Target, a LytR/AlgR family response regulator transcription factor from Pedobacter (possibly one domain of it): MKQLLDKNSKNKKAYNCVVIDDEPHVLFQISDYVSAVRKLKLVASFLKPVDGINFINSTNTRIDFLFLDISMQVLNGIETASLLRDKVQFLIFITAYEKYAIEAFHADCDAFVLKPISFEKLLNTVNLLLKKHHRLK
Binder, a 63-residue minibinder, as it stands at the start: MSPEARRAVEEALEAIREFREQGPLAPPRAERTFRFSGGEIVVDVRRLDDGSVEALLRAVEDQ

Modelled complex:
Amino acid sequence: MKQLLDKNSKNKKAYNCVVIDDEPHVLFQISDYVSAVRKLKLVASFLKPVDGINFINSTNTRIDFLFLDISMQVLNGIETASLLRDKVQFLIFITAYEKYAIEAFHADCDAFVLKPISFEKLLNTVNLLLKKHHRLK
Amino acid sequence: MSPEARRAVEEALEAIREFREQGPLAPPRAERTFRFSGGEIVVDVRRLDDGSVEALLRAVEDQ
């Protein structure tokens, strides 16, 4: 039940993105990558999962991409994904911890990216997912 | 998640580990596909100039 409605404005809309990562330099890096892609719009970024959850649950804005880190010390990333799965179109995990891939796909993620991540990899991932999304309409 | 899909993810993770163990003369990029009933797990790996490995896993459902 996504209500993101902008039927009468324009045919082309930027895809809304949120980034959640508890490492500031990685958060800035991914946020910068998103901001560099013309078809993407960085709506918000959060160091703490609880802030991202509150934002996404309260916003009227459709969230097309959620980039989410899973921390080794806290399984908050998987729990965050479960709480937000139905609120975002595409869920992308970006993490250093390959051992969480099973749980990520169990939570129905669309992509699981092991760090490091380059601009090229982020762009390719987005384009691959949008190709799938286009076919589902 | 089905047991077959779980095994496909596990095979993808093993493929990443195998790719990391390859030497500098091996191809610097690979793509592997692991089929299961209802879809596939696609893994894409690339070795960067500093020797680190970049990896992407994604699920693709059959139509």

We begin with the site. On the target, one helix offers A101, I102, F105 and H106, a greasy surface with the acidic E98 in the loop beside it. Next comes a strand, A111 to L114, also mostly greasy, which runs into a loop holding K115, P116 and I117. A second helix follows, carrying the charged pair E120 and K121, then N124, T125, L128 and K132. So the site is a hydrophobic centre with charges around it.

The starting binder meets this site with two main elements. Its helix 1 lays V9 against the target's A101, I102 and F105, while R17 and R20 form salt bridges with E98. Its strand 3 lines up with the target's strand: A55 and L57 make backbone-to-backbone hydrogen bonds with L114 and F112. Strand 2 adds charged residues, D44 and R46, near K121 and E120.

Every structure and every outcome discussed here comes from a structure prediction model; no assay has measured any of it. Each mutant is compared with the current lead, the best design so far, and replaces it only if it is predicted to do better.

The first mutant makes one swap, A5M. Next to the starting design, it is predicted to bind the target better, so it becomes the current lead. Position 5 is on helix 1, where the alanine has no steady contact with the target. The methionine reaches the target's F105, and the binder's M1 now also touches I102. A likely reason is that a longer, greasy side chain suits a greasy surface that alanine is too short to use.

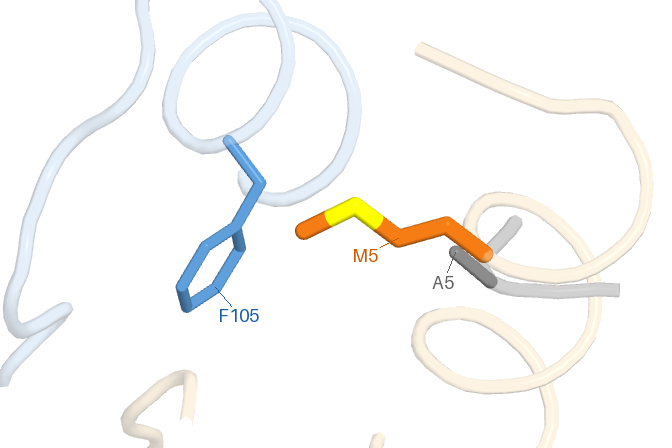
Close-up of A5M, with the old side chain in gray, the new one in orange and the target's F105 in blue. Here and below, any dashes link polar atoms that lie close in one sampled model; the text follows the consensus of the predictions, so the two can differ.

The second mutant pairs E54Q with A55S, neighbours on strand 3. Once both are made, the interaction with the target is predicted to be weakened, and the lead stays. Q54 keeps the hydrogen bond to the target's S118 and the contact with K121, and adds P116. S55 keeps both its backbone pairing and its packing with L114. The contacts therefore don't explain the loss. Two things do change: position 54 gives up a negative charge beside a lysine, and position 55 becomes more polar against a leucine. The pair can't tell us which matters.

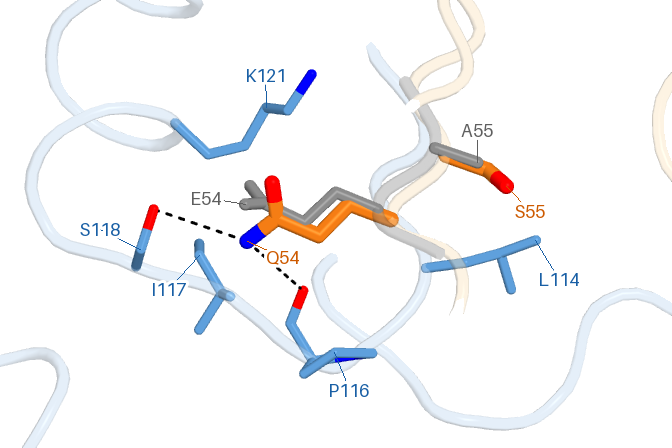
Close-up of E54Q and A55S with the target's L114, P116, I117, S118 and K121.

The third mutant also changes strand 3, with L57F and R58T. This pair is expected to weaken binding, so the lead is unchanged. F57 touches the same target residues as L57 did, F105 and F112, and keeps the backbone pairing with F112. T58 still rests against L128. Away from the swaps, the binder's R17 loses its salt bridge with E98. Perhaps the bulkier ring fits less easily between two phenylalanines, but with two swaps made together that is only a guess.

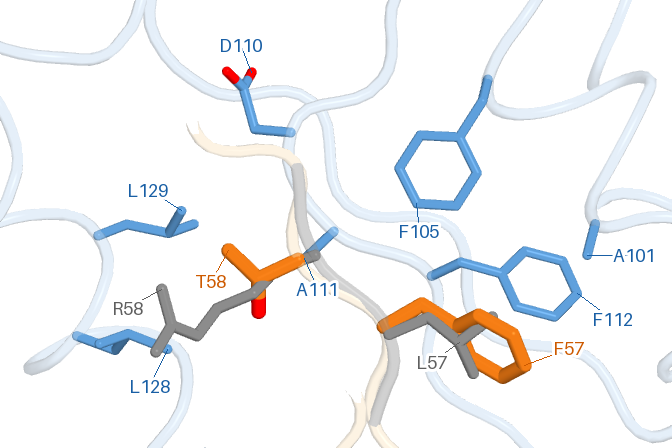
Close-up of L57F and R58T with the target's A101, F105, D110, A111, F112, L128 and L129.

The fourth mutant returns to strand 3 with E54T and R58Y. Next to the current lead, this variant is predicted to bind the target better, and it takes over as lead. T54 gives up the glutamate's contacts with S118 and K121, and its side chain instead hydrogen-bonds to the target's backbone at L114 and P116. Y58 lies against A111 and L128, where the arginine had touched only L128. An aromatic ring plausibly suits that greasy pair better than a charged chain. The gain comes despite losses elsewhere: M1 leaves I102, R17 loses E98 and A59 leaves F105. The two swaps share the credit, since neither is tried alone.

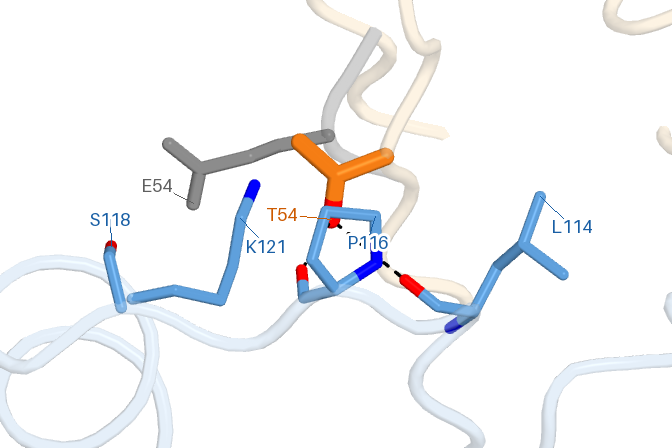
Close-up of E54T with the target's L114, P116, S118 and K121.

The fifth mutant combines E14R on helix 1 with V43A on strand 2. With both made, the interaction is predicted to stay about as it is in the current lead, which is kept. Neither position has a steady contact with the target, before or after. Even reversing a charge at position 14 seems to matter little when nothing on the target is near enough to feel it strongly.

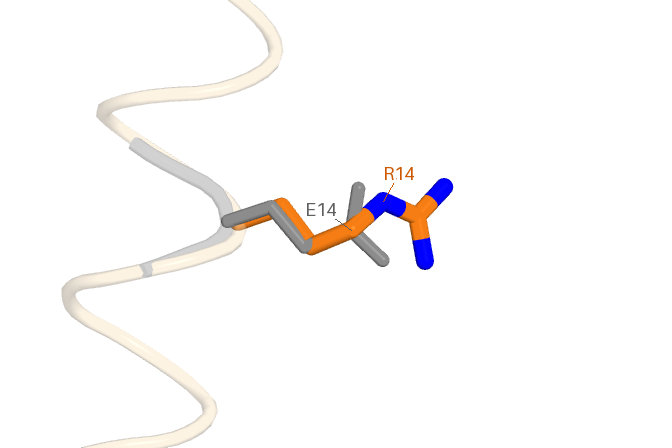
Close-up of E14R, with no target residue close enough to be drawn.

The sixth mutant makes V9A on helix 1 and D44Q on strand 2. It is expected to weaken binding by a large margin, and the lead stays. V9 sits against the target's A101, I102 and F105; A9 loses the first and only grazes the other two. Q44 trades a faint contact with K121 for a hydrogen bond to N124, and L13 picks up I102. The likeliest culprit is the lost greasy bulk at position 9, though the pair doesn't isolate it.

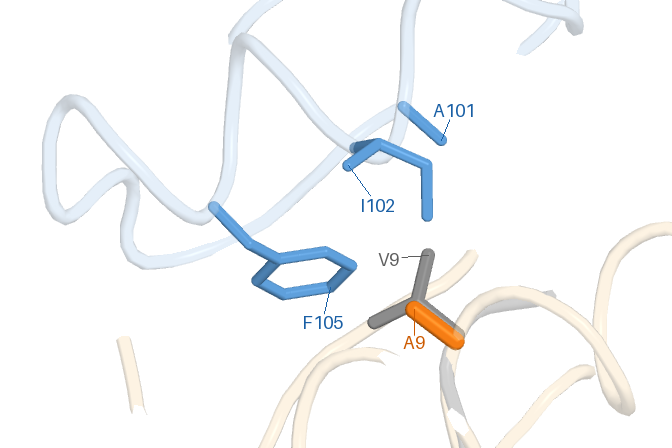
Close-up of V9A with the target's A101, I102 and F105.

The seventh mutant makes V9I, at the same helix position, and R46D on strand 2. Next to the current lead, it is predicted to bind better, and it becomes the new lead. I9 touches the same three residues as valine did, with slightly more greasy surface to offer. At position 46, an arginine that only grazed E120 gives way to an aspartate that forms a salt bridge with K121. Nearby, the backbone of D44 now hydrogen-bonds to K121, and R17 regains its salt bridge with E98. Both swaps make chemical sense here, but they arrive together, so the gain can't be divided between them.

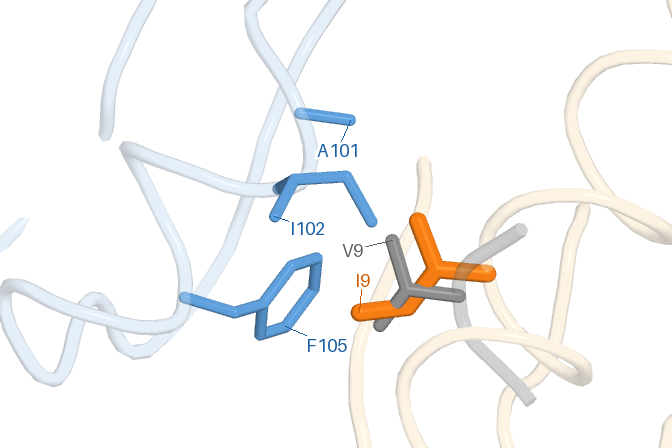
Close-up of V9I with the target's A101, I102 and F105.

The eighth mutant is a single swap, L57A. Once it is made, the interaction with the target is predicted to be weakened, and the lead holds. The backbone pairing with F112 survives and A57 still touches F105, but the side-chain contact with F112 is gone. The binder's I16 gains L114, which evidently doesn't make up for it. Here the loss belongs to position 57 alone, and the small size of alanine is the probable reason.

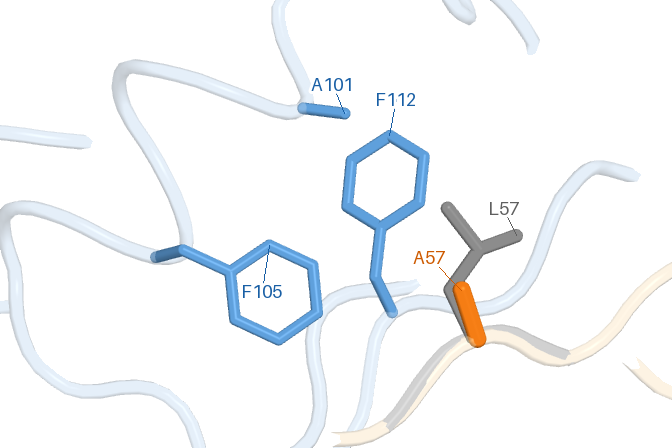
Close-up of L57A with the target's A101, F105 and F112.

The ninth mutant joins A15F on helix 1 with L25A in a loop. It is expected to leave binding about as it is, so the lead stays. Neither position steadily touches the target with either residue. I16 gains a contact with L114, with no visible benefit. A large aromatic residue can add little to an interface it doesn't reach.

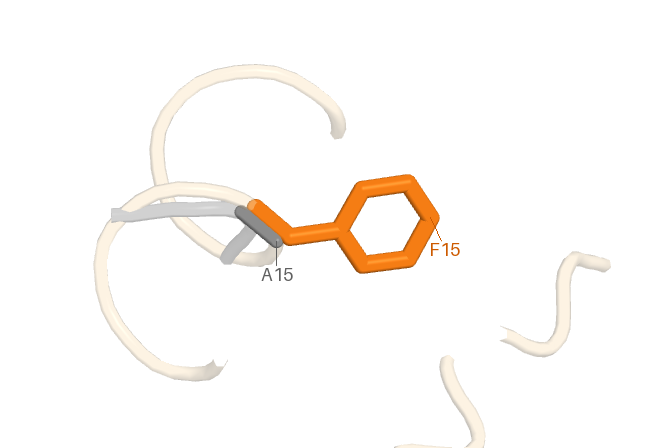
Close-up of A15F, with no target residue close enough to be drawn.

The tenth mutant keeps A15F and adds E61R, toward the end of strand 3. Next to the current lead, it is predicted to bind about equally well, and it is not carried forward. Again neither new side chain finds the target. Small shifts happen elsewhere: I16 gains L114, T54 gains K121 and L13 loses E98. They appear to cancel out, or to matter little.

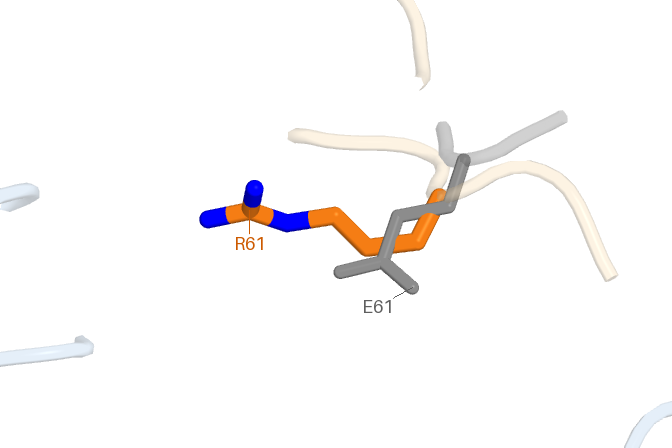
Close-up of E61R, with no target residue close enough to be drawn.

The eleventh mutant makes E11Q on helix 1 and D49P in a loop. With both in place, the interaction is predicted to be preserved much as in the current lead, which stays. Neither position has a steady contact before or after. Losing two negative charges this far from the target has no clear effect.

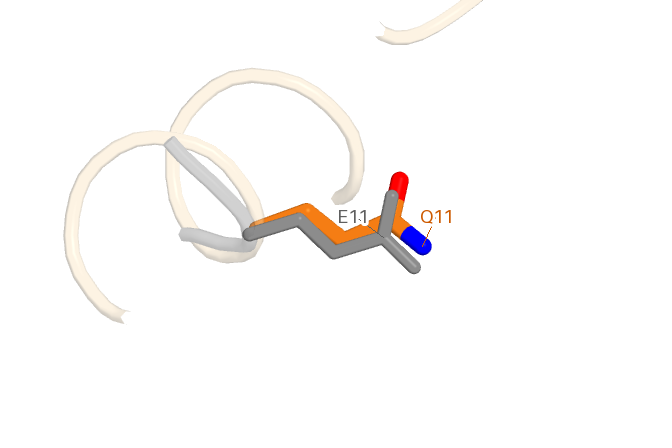
Close-up of E11Q, with no target residue close enough to be drawn.

The twelfth mutant makes E10I and R17T, both on helix 1. It is expected to leave binding about as it is, and the lead stays. I10 settles against the target's I102, which glutamate only grazed. T17 gives up the salt bridge with E98 and keeps a faint contact. The greasy gain may offset the lost charge pair, or neither may count for much; this mutant alone can't say.

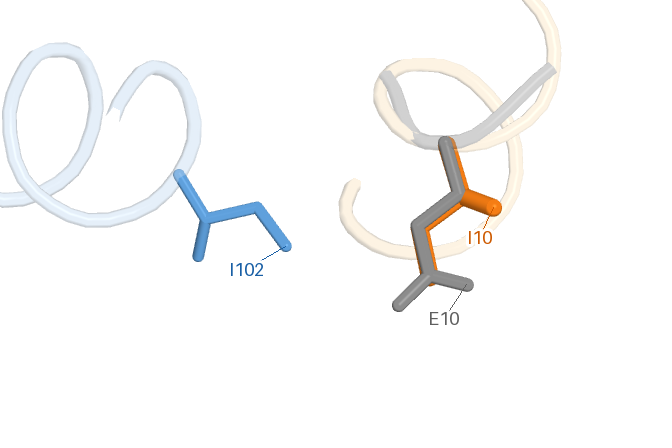
Close-up of E10I with the target's I102.

The thirteenth mutant is V43A alone. Next to the current lead, it is predicted to bind about equally well, and the lead is kept. Position 43, on strand 2, has no steady target contact with either residue. I16 gains L114 while L13 loses E98, again with no clear effect. Trimming a side chain that doesn't meet the target costs nothing visible here.

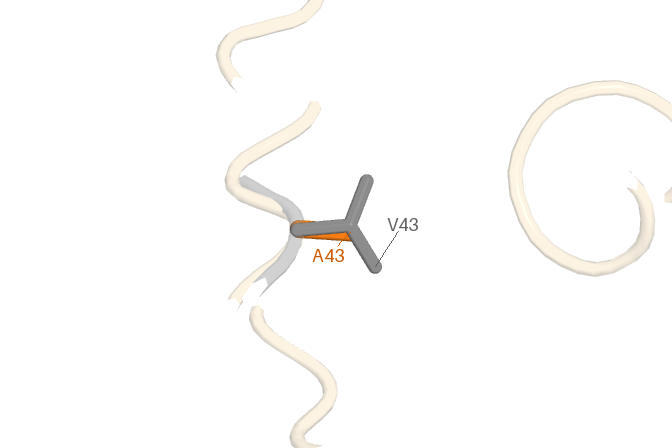
Close-up of V43A, with no target residue close enough to be drawn.

The fourteenth mutant is E14R alone. Once it is made, the interaction is predicted to be about the same as in the current lead, which remains. No contact changes. This agrees with the earlier pair: positions 14 and 43 look neutral separately as well as together.

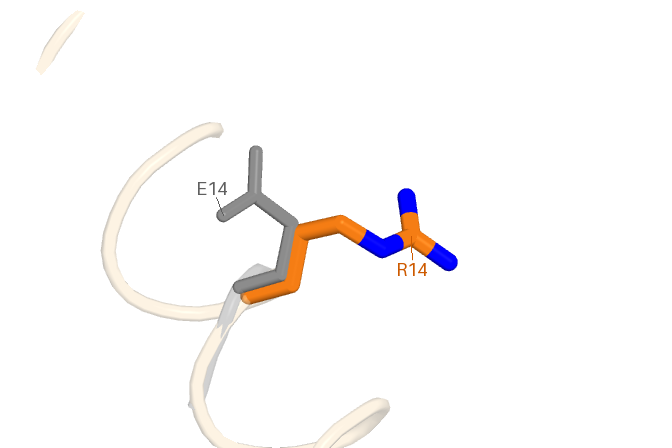
Close-up of E14R, with no target residue close enough to be drawn.

The fifteenth mutant makes R17T and D46Q. It is expected to leave binding about as it is, and the lead stays. On paper it gives up a lot: T17 only grazes E98, Q46 only grazes K121, and the backbone hydrogen bond from D44 to K121 disappears. Two salt bridges go without a clear penalty. One inference is that these charge pairs, probably exposed to water, add little net binding.

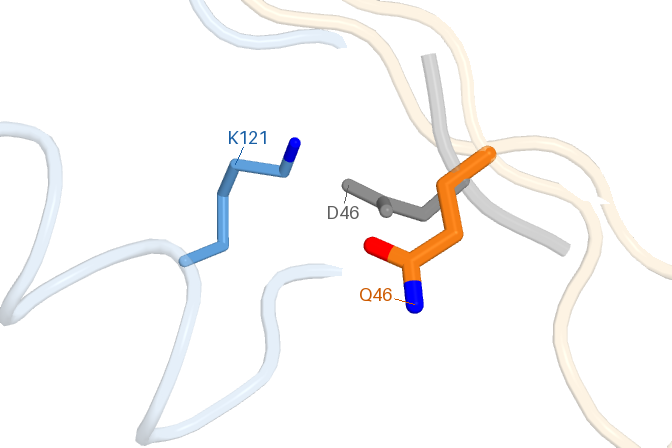
Close-up of D46Q with the target's K121.

The sixteenth mutant is D44E alone, on strand 2. Next to the current lead, it is predicted to bind about equally well, and the lead is kept. D44 holds K121 through a salt bridge and a backbone hydrogen bond; E44 loses both and hydrogen-bonds to N124 instead. The charge is the same and the side chain is longer, so one polar partner seems to stand in for another.

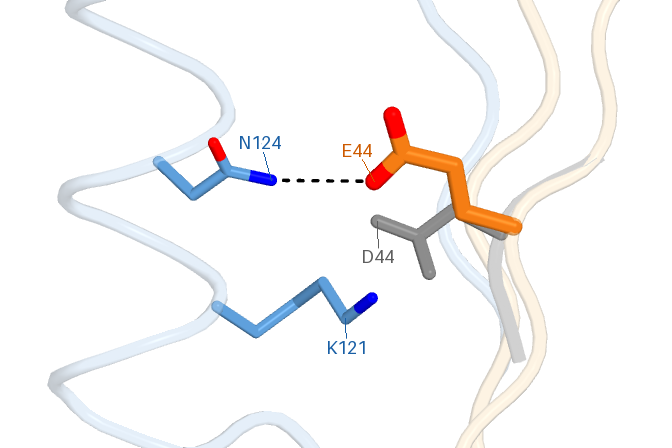
Close-up of D44E with the target's K121 and N124.

The seventeenth mutant makes D46E and A55Q. With both made, the interaction with the target is predicted to be badly undermined, and the lead stays. E46 loses the salt bridge with K121 and lies close to E120, a like charge. Q55 keeps its backbone pairing and its packing with L114. Around them, T54 loses its hydrogen bond to L114's backbone, L48 leaves P116 and L13 leaves E98, while T54 gains K121 and Y58 gains A111. A large polar side chain facing a leucine, or the repulsion near E120, could be to blame; the pair leaves that open.

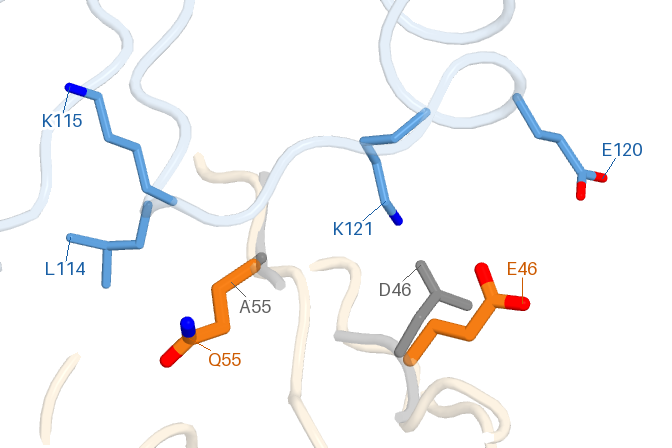
Close-up of A55Q and D46E with the target's L114, K115, E120 and K121.

The eighteenth mutant is L57Y alone. It is expected to weaken binding, so the lead stays. Y57 keeps every contact leucine had, with F105 and F112, including the backbone pairing. M1 and E10 both gain I102, while R17 loses E98. The contact list doesn't account for the result, though a bulkier, more polar side chain may simply fit this greasy spot less well.

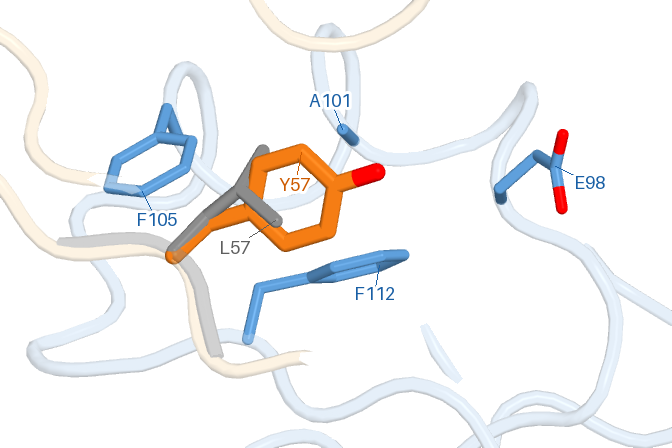
Close-up of L57Y with the target's E98, A101, F105 and F112.

The nineteenth mutant makes R20W on helix 1 and L57I on strand 3. Next to the current lead, it is predicted to bind worse, and the lead stands. W20 loses the salt bridge with E98 and finds no steady contact in its place. I57 keeps all of leucine's contacts. R17 also loses E98, while M1 gains I102. Either swap could be responsible, or both.

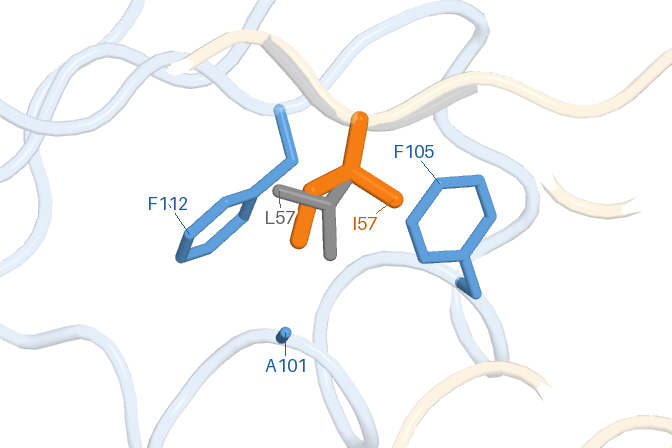
Close-up of L57I with the target's A101, F105 and F112.

The best design overall is therefore the seventh mutant, which carries A5M, V9I, R46D, E54T and R58Y. It is predicted to bind far better than the starting design, and the model is confident in its interface.

Final binder: MSPEMRRAIEEALEAIREFREQGPLAPPRAERTFRFSGGEIVVDVDRLDDGSVTALLYAVEDQ

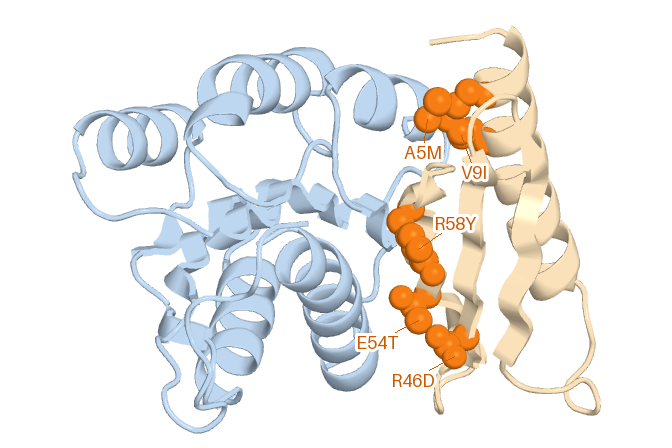
The whole final complex, target in pale blue and binder in pale orange, with the side chains that differ from the start shown as orange spheres.

What does this target want from a binder? The predictions favor greasy side chains on helix 1 facing A101, I102 and F105: methionine at position 5, and isoleucine at position 9, where the cut to alanine went with a heavy loss, although D44Q was made alongside it. On strand 3 they favor leucine at position 57, between F105 and F112. Alanine and tyrosine each do worse there alone, and phenylalanine and isoleucine do worse in company with other swaps.

Beside it, keep alanine at position 55 against L114, since both pairs that put a polar residue there lose, though neither isolates it. Threonine at 54, bonding to the target's backbone, and tyrosine at 58, near A111 and L128, are favored as a pair.

The charges at the rim call for less certainty. Aspartate at 46 suits K121 and came in with a gain, yet glutamine there, alongside R17T, costs nothing clear. Glutamate at 46 is best avoided, with the caution that it was tried only beside A55Q. The salt bridge from R17 to E98 looks dispensable, and position 44 accepts aspartate or glutamate. Finally, don't expect much from positions that never reach the target, such as 11, 14, 15, 25, 43, 49 and 61: the changes tried there leave predicted binding about where it was.